Fitting an antibody to the helical face of a transcriptional regulator

A site that mixes hydrophobic and charged side chains poses a double problem: a binder must cover the nonpolar surface without stranding charges away from water. Such a site lay on the helices of the target, a transcriptional regulator from Planctomycetia.

Target sequence: MALTREFIETIKDRADKSPAFRIGLLQEAATAFVTGEPELGRILLRDFVKCTIGFEKLANELGAKSPSVKRMLSAKGNPSSNNLAAIIDILQKQEGVTLDVVTQGKPKPKRSLEKV

Starting antibody Fv: VH: QVQLVQSGAEVQKPGASVKVSCKASGYRRNLYEVNWVRQATGQGLEWMGWMVQFADDAGYAQKFQGRVTLTRNTSISTAYMELTSLRSEDTAVYYCATEPLFLSLSDENSDYWGQGTLVTVSS VL: DIQLTQSPSSLSASVGDSVTITCRASQGIKSYLAWYQQRPGKVPEVLIYAASNLQSGVPSRFSGSGSGTDFTLTISSLQPEDVATYYCQKYHGDVGTFGQGTRLEIK

Modelled complex:
Amino acid sequence: MALTREFIETIKDRADKSPAFRIGLLQEAATAFVTGEPELGRILLRDFVKCTIGFEKLANELGAKSPSVKRMLSAKGNPSSNNLAAIIDILQKQEGVTLDVVTQGKPKPKRSLEKV
Amino acid sequence: QVQLVQSGAEVQKPGASVKVSCKASGYRRNLYEVNWVRQATGQGLEWMGWMVQFADDAGYAQKFQGRVTLTRNTSISTAYMELTSLRSEDTAVYYCATEPLFLSLSDENSDYWGQGTLVTVSS
Amino acid sequence: DIQLTQSPSSLSASVGDSVTITCRASQGIKSYLAWYQQRPGKVPEVLIYAASNLQSGVPSRFSGSGSGTDFTLTISSLQPEDVATYYCQKYHGDVGTFGQGTRLEIK
Repeated sequence: MALTREFIETIKDRADKSPAFRIGLLQEAATAFVTGEPELGRILLRDFVKCTIGFEKLANELGAKSPSVKRMLSAKGNPSSNNLAAIIDILQKQEGVTLDVVTQGKPKPKRSLEKV
Repeated sequence: QVQLVQSGAEVQKPGASVKVSCKASGYRRNLYEVNWVRQATGQGLEWMGWMVQFADDAGYAQKFQGRVTLTRNTSISTAYMELTSLRSEDTAVYYCATEPLFLSLSDENSDYWGQGTLVTVSS
Repeated sequence: DIQLTQSPSSLSASVGDSVTITCRASQGIKSYLAWYQQRPGKVPEVLIYAASNLQSGVPSRFSGSGSGTDFTLTISSLQPEDVATYYCQKYHGDVGTFGQGTRLEIK
């Protein structure tokens, strides 16, 4: 289905209605950082914040100004590790979850893939 | 480049179930949703439901509520559609179609369709 | 669920003609409407999204308009490759619905 200019409004509506959607998005953002894709992680956190707590409330909890937090989470942002950690901590607490990192091996080829 | 490859054609009896798979390649992560659409021969398109690939978040058309279940296995980038209590009117080509959830990360207006899976329900 | 009704159900036109297909929603859907083309034996492809925005790579002879409940797809200067069935699809809310389709043939 085609989703275009109303993309963020659609994401907002889904985030409002689905805790699983919000938690999944936060997990993907955190995963991006630990897999060496910090630009993706920042963009996903920015979209998460826009669709949930909002930048004003997040900035207040950080003791920062909203434009500064928006800039930290931009594609070209460079937040300190302390600021990034604080942001993720605030967001997981807002969702009532604790993010845990687990290791995952690569999947082994399945025998069923060899059948015609 | 994104490709969607669906499982092969199936013949089923009334009352049985069918599970169609849709393997996606070319996506960077699970940041997309999969929609399921069917089309009976000579008929129009009928939307069945959607499932987000990074979460247990799915929606179903009212007509199929209770008969269709969407699932995923993200380790092999595969979505599944299961339709139960099959009837002859369920004979159709079943399509999976994907779209990215975050336009800032992907090509604008990119949706992709699988090749379709013919499911024939006959006695 | 919101119903979409397309008009006409089928039409026949000549190369170079301008044709118009309409889609009417049973309730307001803002601009959350797409138009799809399905050529014979092919999978559907999006032409227009958000009522009026042309998908990348689609010829400019395709255009869409409308909002709320009344939507229009226009094909100007019809070409032989435009033989297809055209569907409107709404995606307002979290439920997708297709119109019944409009079959276009070349005389």

All structures and effects described here came from computation, and none from experiment. Binder residues carry H: for the heavy chain or L: for the light, target residues carry no prefix, and numbering is sequential along each chain. Each mutant was made from, and compared with, the working design, the best obtained up to that point.

Put simply, L:Y49S with L:N53Q was predicted to leave the binder sticking about as tightly as before. The framework residue L:Y49 had rested against T4, which serine only grazed, and neither amide at L:53 held a steady contact. The packing on T4 appeared dispensable, and the starting design was retained.

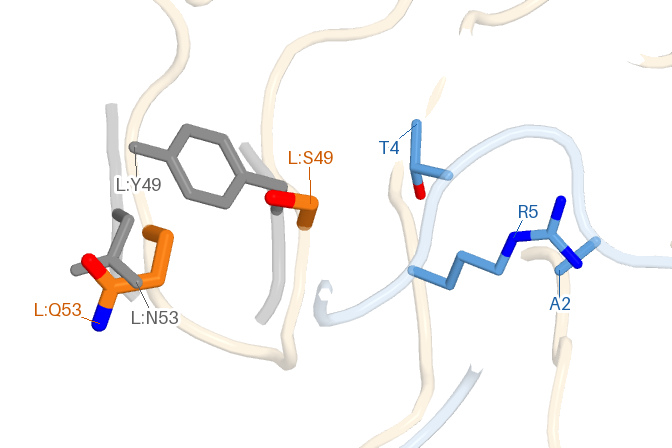
L:Y49S and L:N53Q near target A2, T4 and R5, with old side chains gray, new ones orange and target residues blue. The close-ups each come from a single predicted structure, whose polar contacts are dashed; the text follows the consensus of the predictions, so the two can differ.

The combination of H:L31N, H:V52Y and H:E99W was likely a setback. H:L31 had lain against E28 and L44, H:V52 had met F21, and H:E99 had hydrogen-bonded to the backbone of M1 and A2. The mutant could not be placed reliably, so lost nonpolar contact and crowding by the new rings remained conjectures.

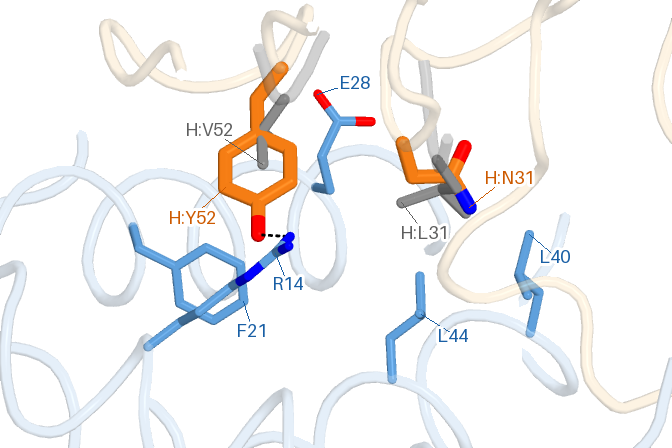
H:V52Y and H:L31N with target R14, F21, E28, L40 and L44.

When H:R28P and L:N53S were tried, modelled binding held steady, and neither was kept. Proline gave up the salt bridge to E37, while L:53 still had no partner. The pose shifted, parting H:L103 from F7 and H:L105 from L40. The contacts did not explain why these losses cost so little.

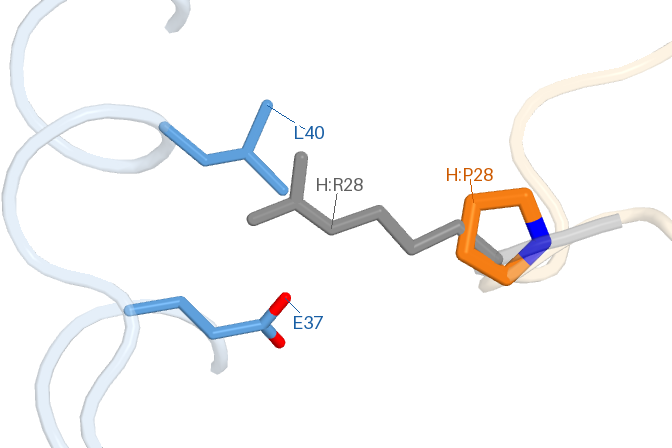
H:R28P beside target E37 and L40.

Together, H:D57E, H:L101S and L:Y91L made the binder stick less tightly in the prediction. H:D57 had hydrogen-bonded to S18 and leaned on F21, H:L101 had brushed F7, I11 and R14, and L:Y91 had covered A2. No dependable structure emerged to show which change mattered.

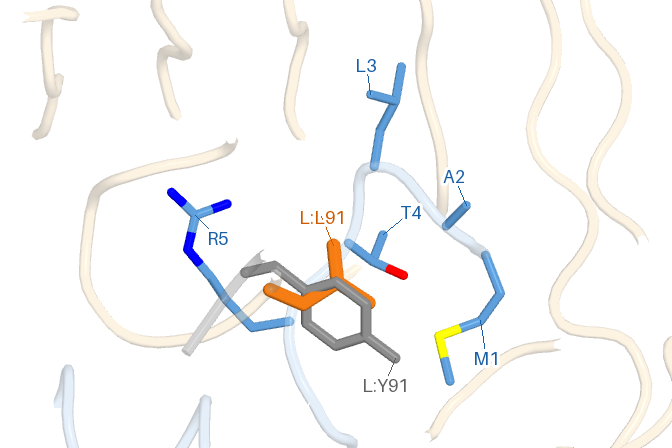
L:Y91L beside target residues M1 to R5.

The mutant carrying H:F54M, H:A55Y and L:Y32K was likely a step backward. H:F54 had nestled among F21, G24, L25 and E28, with H:A55 at the edge of that patch, and L:Y32 had met E6. The new pose was uncertain, but flexible methionine may have replaced the flat phenyl ring poorly.

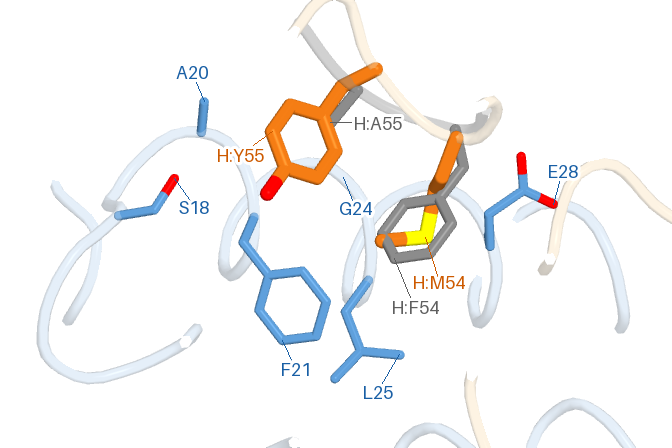
H:F54M and H:A55Y with target A20, F21, G24, L25 and E28.

With H:R29V and H:E99L, computed binding stayed level and the working design stood. Valine lost the arginine's salt bridge to E37, hydrogen bond to T35 and packing against A32 and L40. Leucine at H:99 exchanged the target's first three residues for F7. In the shifted pose H:L105 left L40, but H:N30 hydrogen-bonded to E28 and H:L101 reached F21, perhaps compensating.

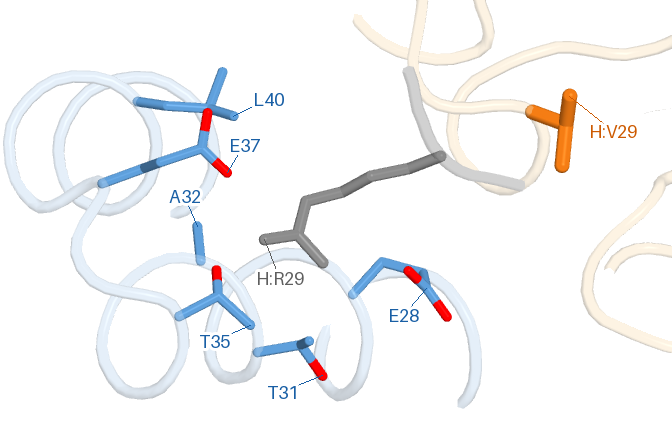
H:R29V with target A32, T35, E37 and L40.

In short, H:W50S with H:E99Q was predicted to tighten binding, and this mutant became the working design. The tryptophan's contact with R14 and the glutamate's hold on M1, A2 and L3 both disappeared, and neither replacement engaged the target steadily. Elsewhere H:D57 gained a salt bridge to R14 and H:F102 met D47, although H:L103 left F7. Removing the bulky indole may have freed R14 to pair with aspartate, but neither substitution was tested alone.

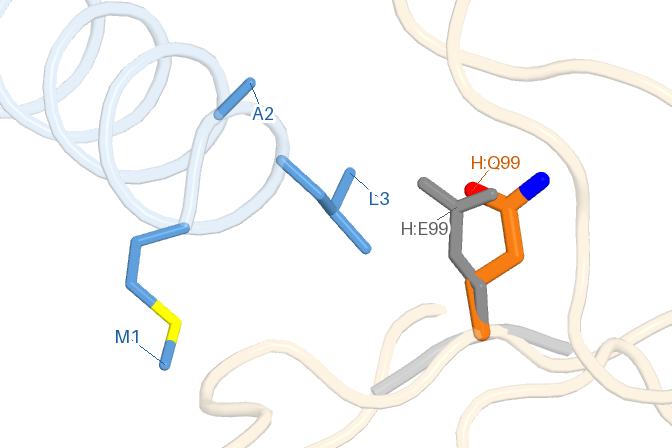
H:E99Q beside target M1, A2 and L3.

Pairing H:F54M with H:L101M was likely a large setback. H:L101 had only skimmed I11, whereas H:F54 had covered the patch from F21 to E28. No trustworthy pose resulted. Suspicion fell on the loss of the ring, shared with an earlier weakened mutant, though neither case isolated it.

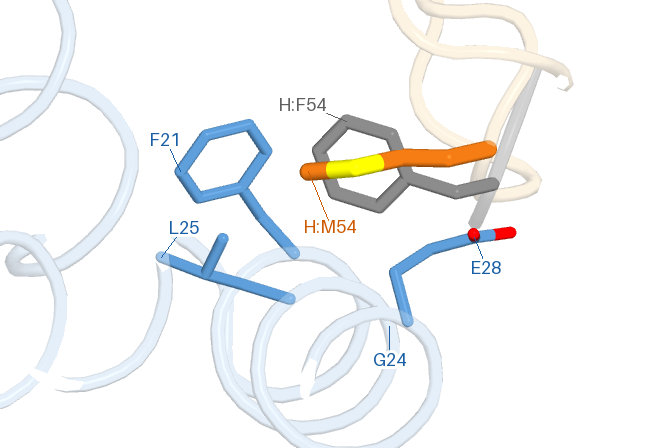
H:F54M with target F21, G24, L25 and E28.

On trying H:R29Q, H:E33K and L:D94L, predicted binding dropped. Glutamine kept contact with L40 but lost the polar links to T35 and E37. Lysine abolished the H:E33 salt bridge to R14, while leucine settled against that arginine, which L:D94 had scarcely reached. The pose shifted, adding contacts with E28, F7 and T10. Since H:R29 had been replaced before without net cost, the charge reversal seemed a likelier cause.

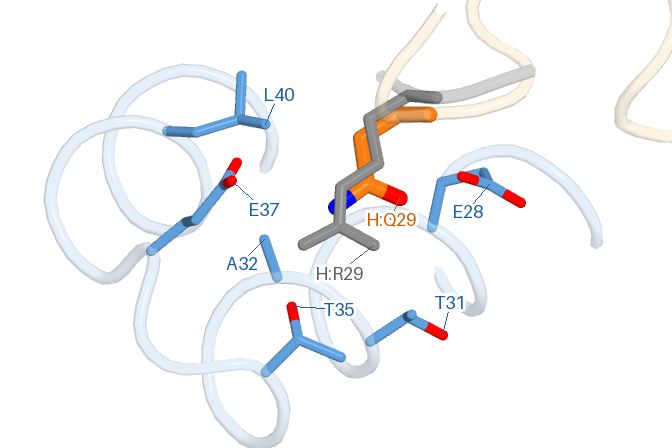
H:R29Q with target A32, T35, E37 and L40.

Put simply, H:V52Q with H:L105T was expected to make the binder stick far less tightly. Valine had pressed against F21, and leucine against L40 and I43. The mutant's placement was unresolved, but both substitutions brought polar groups to hydrophobic contacts, where they would probably shed water without finding hydrogen-bond partners.

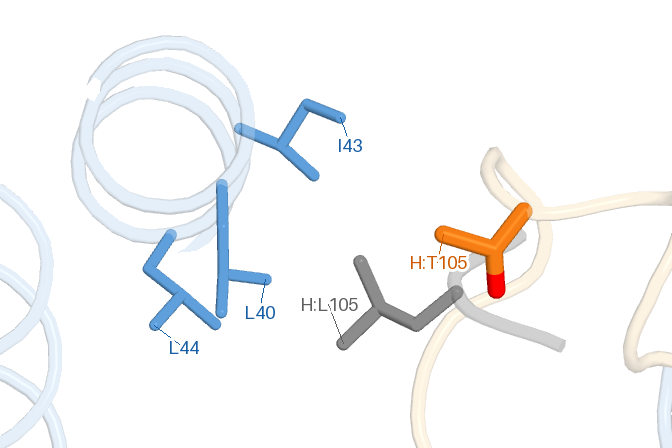
H:L105T with target L40, I43 and L44.

The set of H:V52D, H:D57V and L:N53W was likely a severe setback. H:V52 and H:D57 had both touched F21, the latter also pairing with R14, while L:N53 had no lasting contact. With no reliable pose, one could only infer that a carboxylate suited the F21 ring poorly and that valine left R14 short of a partner.

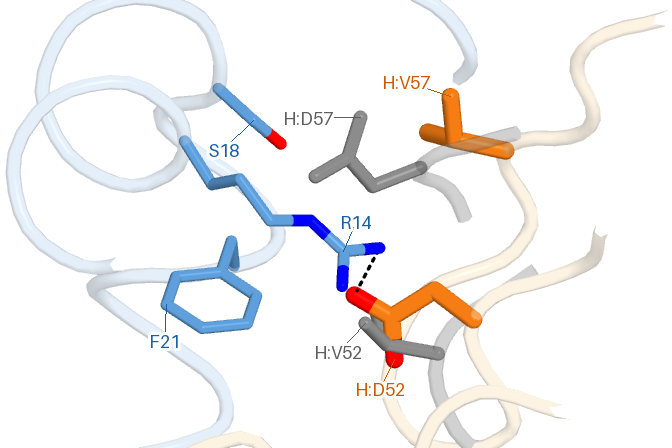
H:D57V and H:V52D with target R14, S18 and F21.

When H:R29K and H:D56T were introduced, modelled binding was about unchanged, and they were not adopted. Lysine reproduced the arginine's contacts with T35, E37 and L40 and added A32, while H:56 still only brushed A20. The pose moved, taking H:D57 from R14 and F21 to A20. New contacts of H:R28 with L40 and H:N30 with E28 may have offset this.

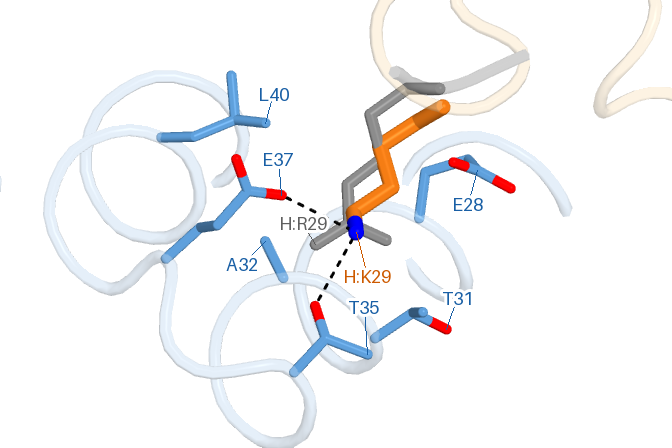
H:R29K with target A32, T35, E37 and L40.

Taken together, H:S104D, L:Y91F and L:G96K were predicted to make the binder hold more tightly, and all entered the working design. Where serine had grazed I43, aspartate formed a salt bridge with R46, albeit near the like-charged D47. Neither new light-chain residue made steady contact. H:L103 regained F7, while H:L31 lost L40 and H:F102 lost L44. The new ion pair was a plausible but unisolated contributor.

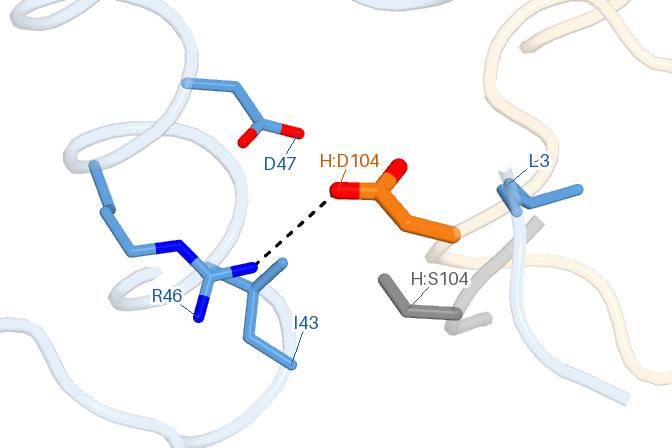
H:S104D with target L3, I43, R46 and D47.

Combining H:A55V, H:D57E and H:A58T was likely a loss. Valine met F21 more fully than alanine had, and H:58 stayed out of contact. The longer glutamate kept the hydrogen bond to S18 but lost the salt bridge to R14, which now lay near the positive L:K96, and H:L105 slipped off L40. Preserving the charge at H:57 was apparently not enough.

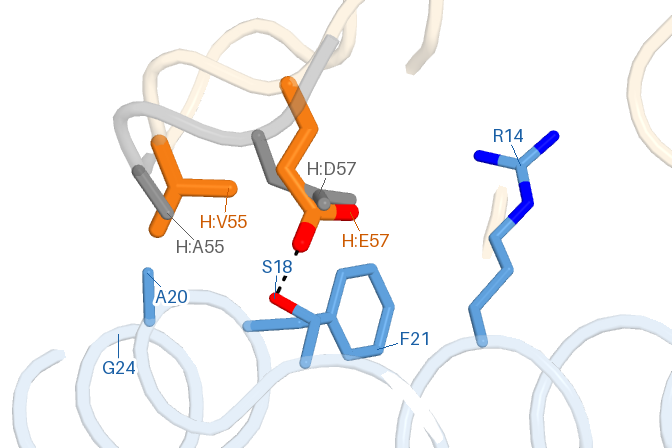
H:D57E and H:A55V with target R14, S18, A20, F21 and G24.

With L:Y32F and L:H92G, computed binding rose, and both were carried forward. Tyrosine had rested on E6 alone, whereas phenylalanine also reached F7 and T10. Glycine just touched T10, replacing a histidine with no steady contact. In addition, L:S31 hydrogen-bonded to E6, L:A50 met L3 and H:L31 regained L40. Trimming the hydroxyl and imidazole may have let the light chain settle closer to this helix.

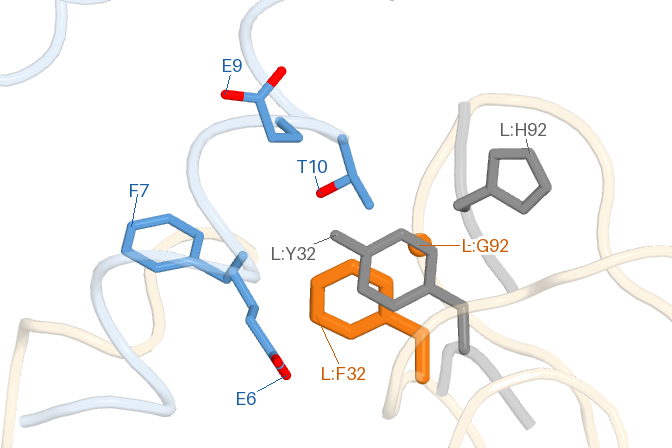
L:Y32F and L:H92G with target E6, F7, E9 and T10.

In plain terms, H:L103I with L:G93L loosened predicted binding. The branched isoleucine lost contact with F7. Leucine at L:93 lay against I11, R14 and F21, but the glycine's backbone hydrogen bond to R14 vanished, as did the H:E33 salt bridge and the packing of H:L101 on I11 and F21. The added bulk may have displaced better interactions than it supplied.

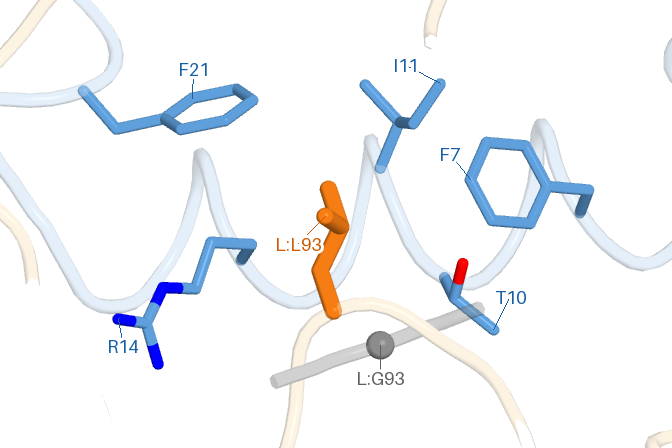
L:G93L with target F7, T10, I11, R14 and F21.

The best design overall carried H:W50S, H:E99Q, H:S104D, L:Y32F, L:Y91F, L:H92G and L:G96K. It had a confidently modelled interface and was predicted to bind far better than the start.

Final sequence: VH: QVQLVQSGAEVQKPGASVKVSCKASGYRRNLYEVNWVRQATGQGLEWMGSMVQFADDAGYAQKFQGRVTLTRNTSISTAYMELTSLRSEDTAVYYCATQPLFLDLSDENSDYWGQGTLVTVSS VL: DIQLTQSPSSLSASVGDSVTITCRASQGIKSFLAWYQQRPGKVPEVLIYAASNLQSGVPSRFSGSGSGTDFTLTISSLQPEDVATYYCQKFGGDVKTFGQGTRLEIK

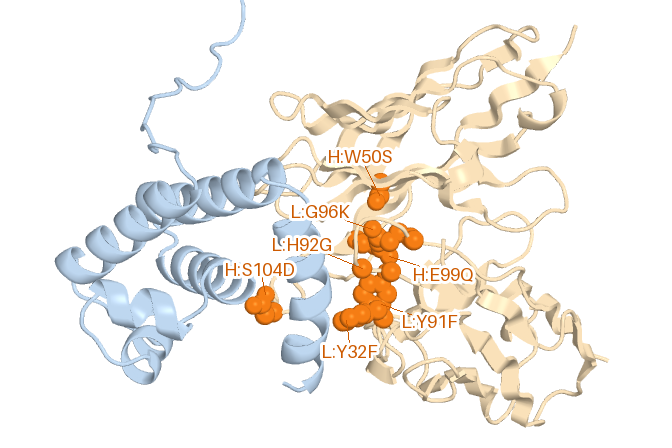
The final complex, with the target pale blue, the binder pale orange and side chains that differ from the start as orange spheres.

The predictions favored a nonpolar core: an aromatic ring at H:54 over F21, G24 and L25, a compact valine at H:52 against F21, and hydrophobic side chains at H:31, H:101 to H:103 and H:105 covering F7, I11, L25, L40, I43 and L44. Around R14 they favored glutamate at H:33, the shorter aspartate at H:57 and glycine at L:93. Phenylalanine at L:32 with glycine at L:92 extended the interface, and serine at H:50 with glutamine at H:99 was preferred to the original pair.

At the rim, H:R28 and H:R29 paired with E37, although each was replaced in some mutant without net cost. H:D104 ended against T4 and F7 without its bridge to R46, so that pairing could not be called a requirement. The predictions argued against removing the H:54 ring, placing polar groups on the hydrophobic contacts, and crowding R14 or reversing a charge beside it. Because the substitutions came in groups, each of these preferences remained an inference.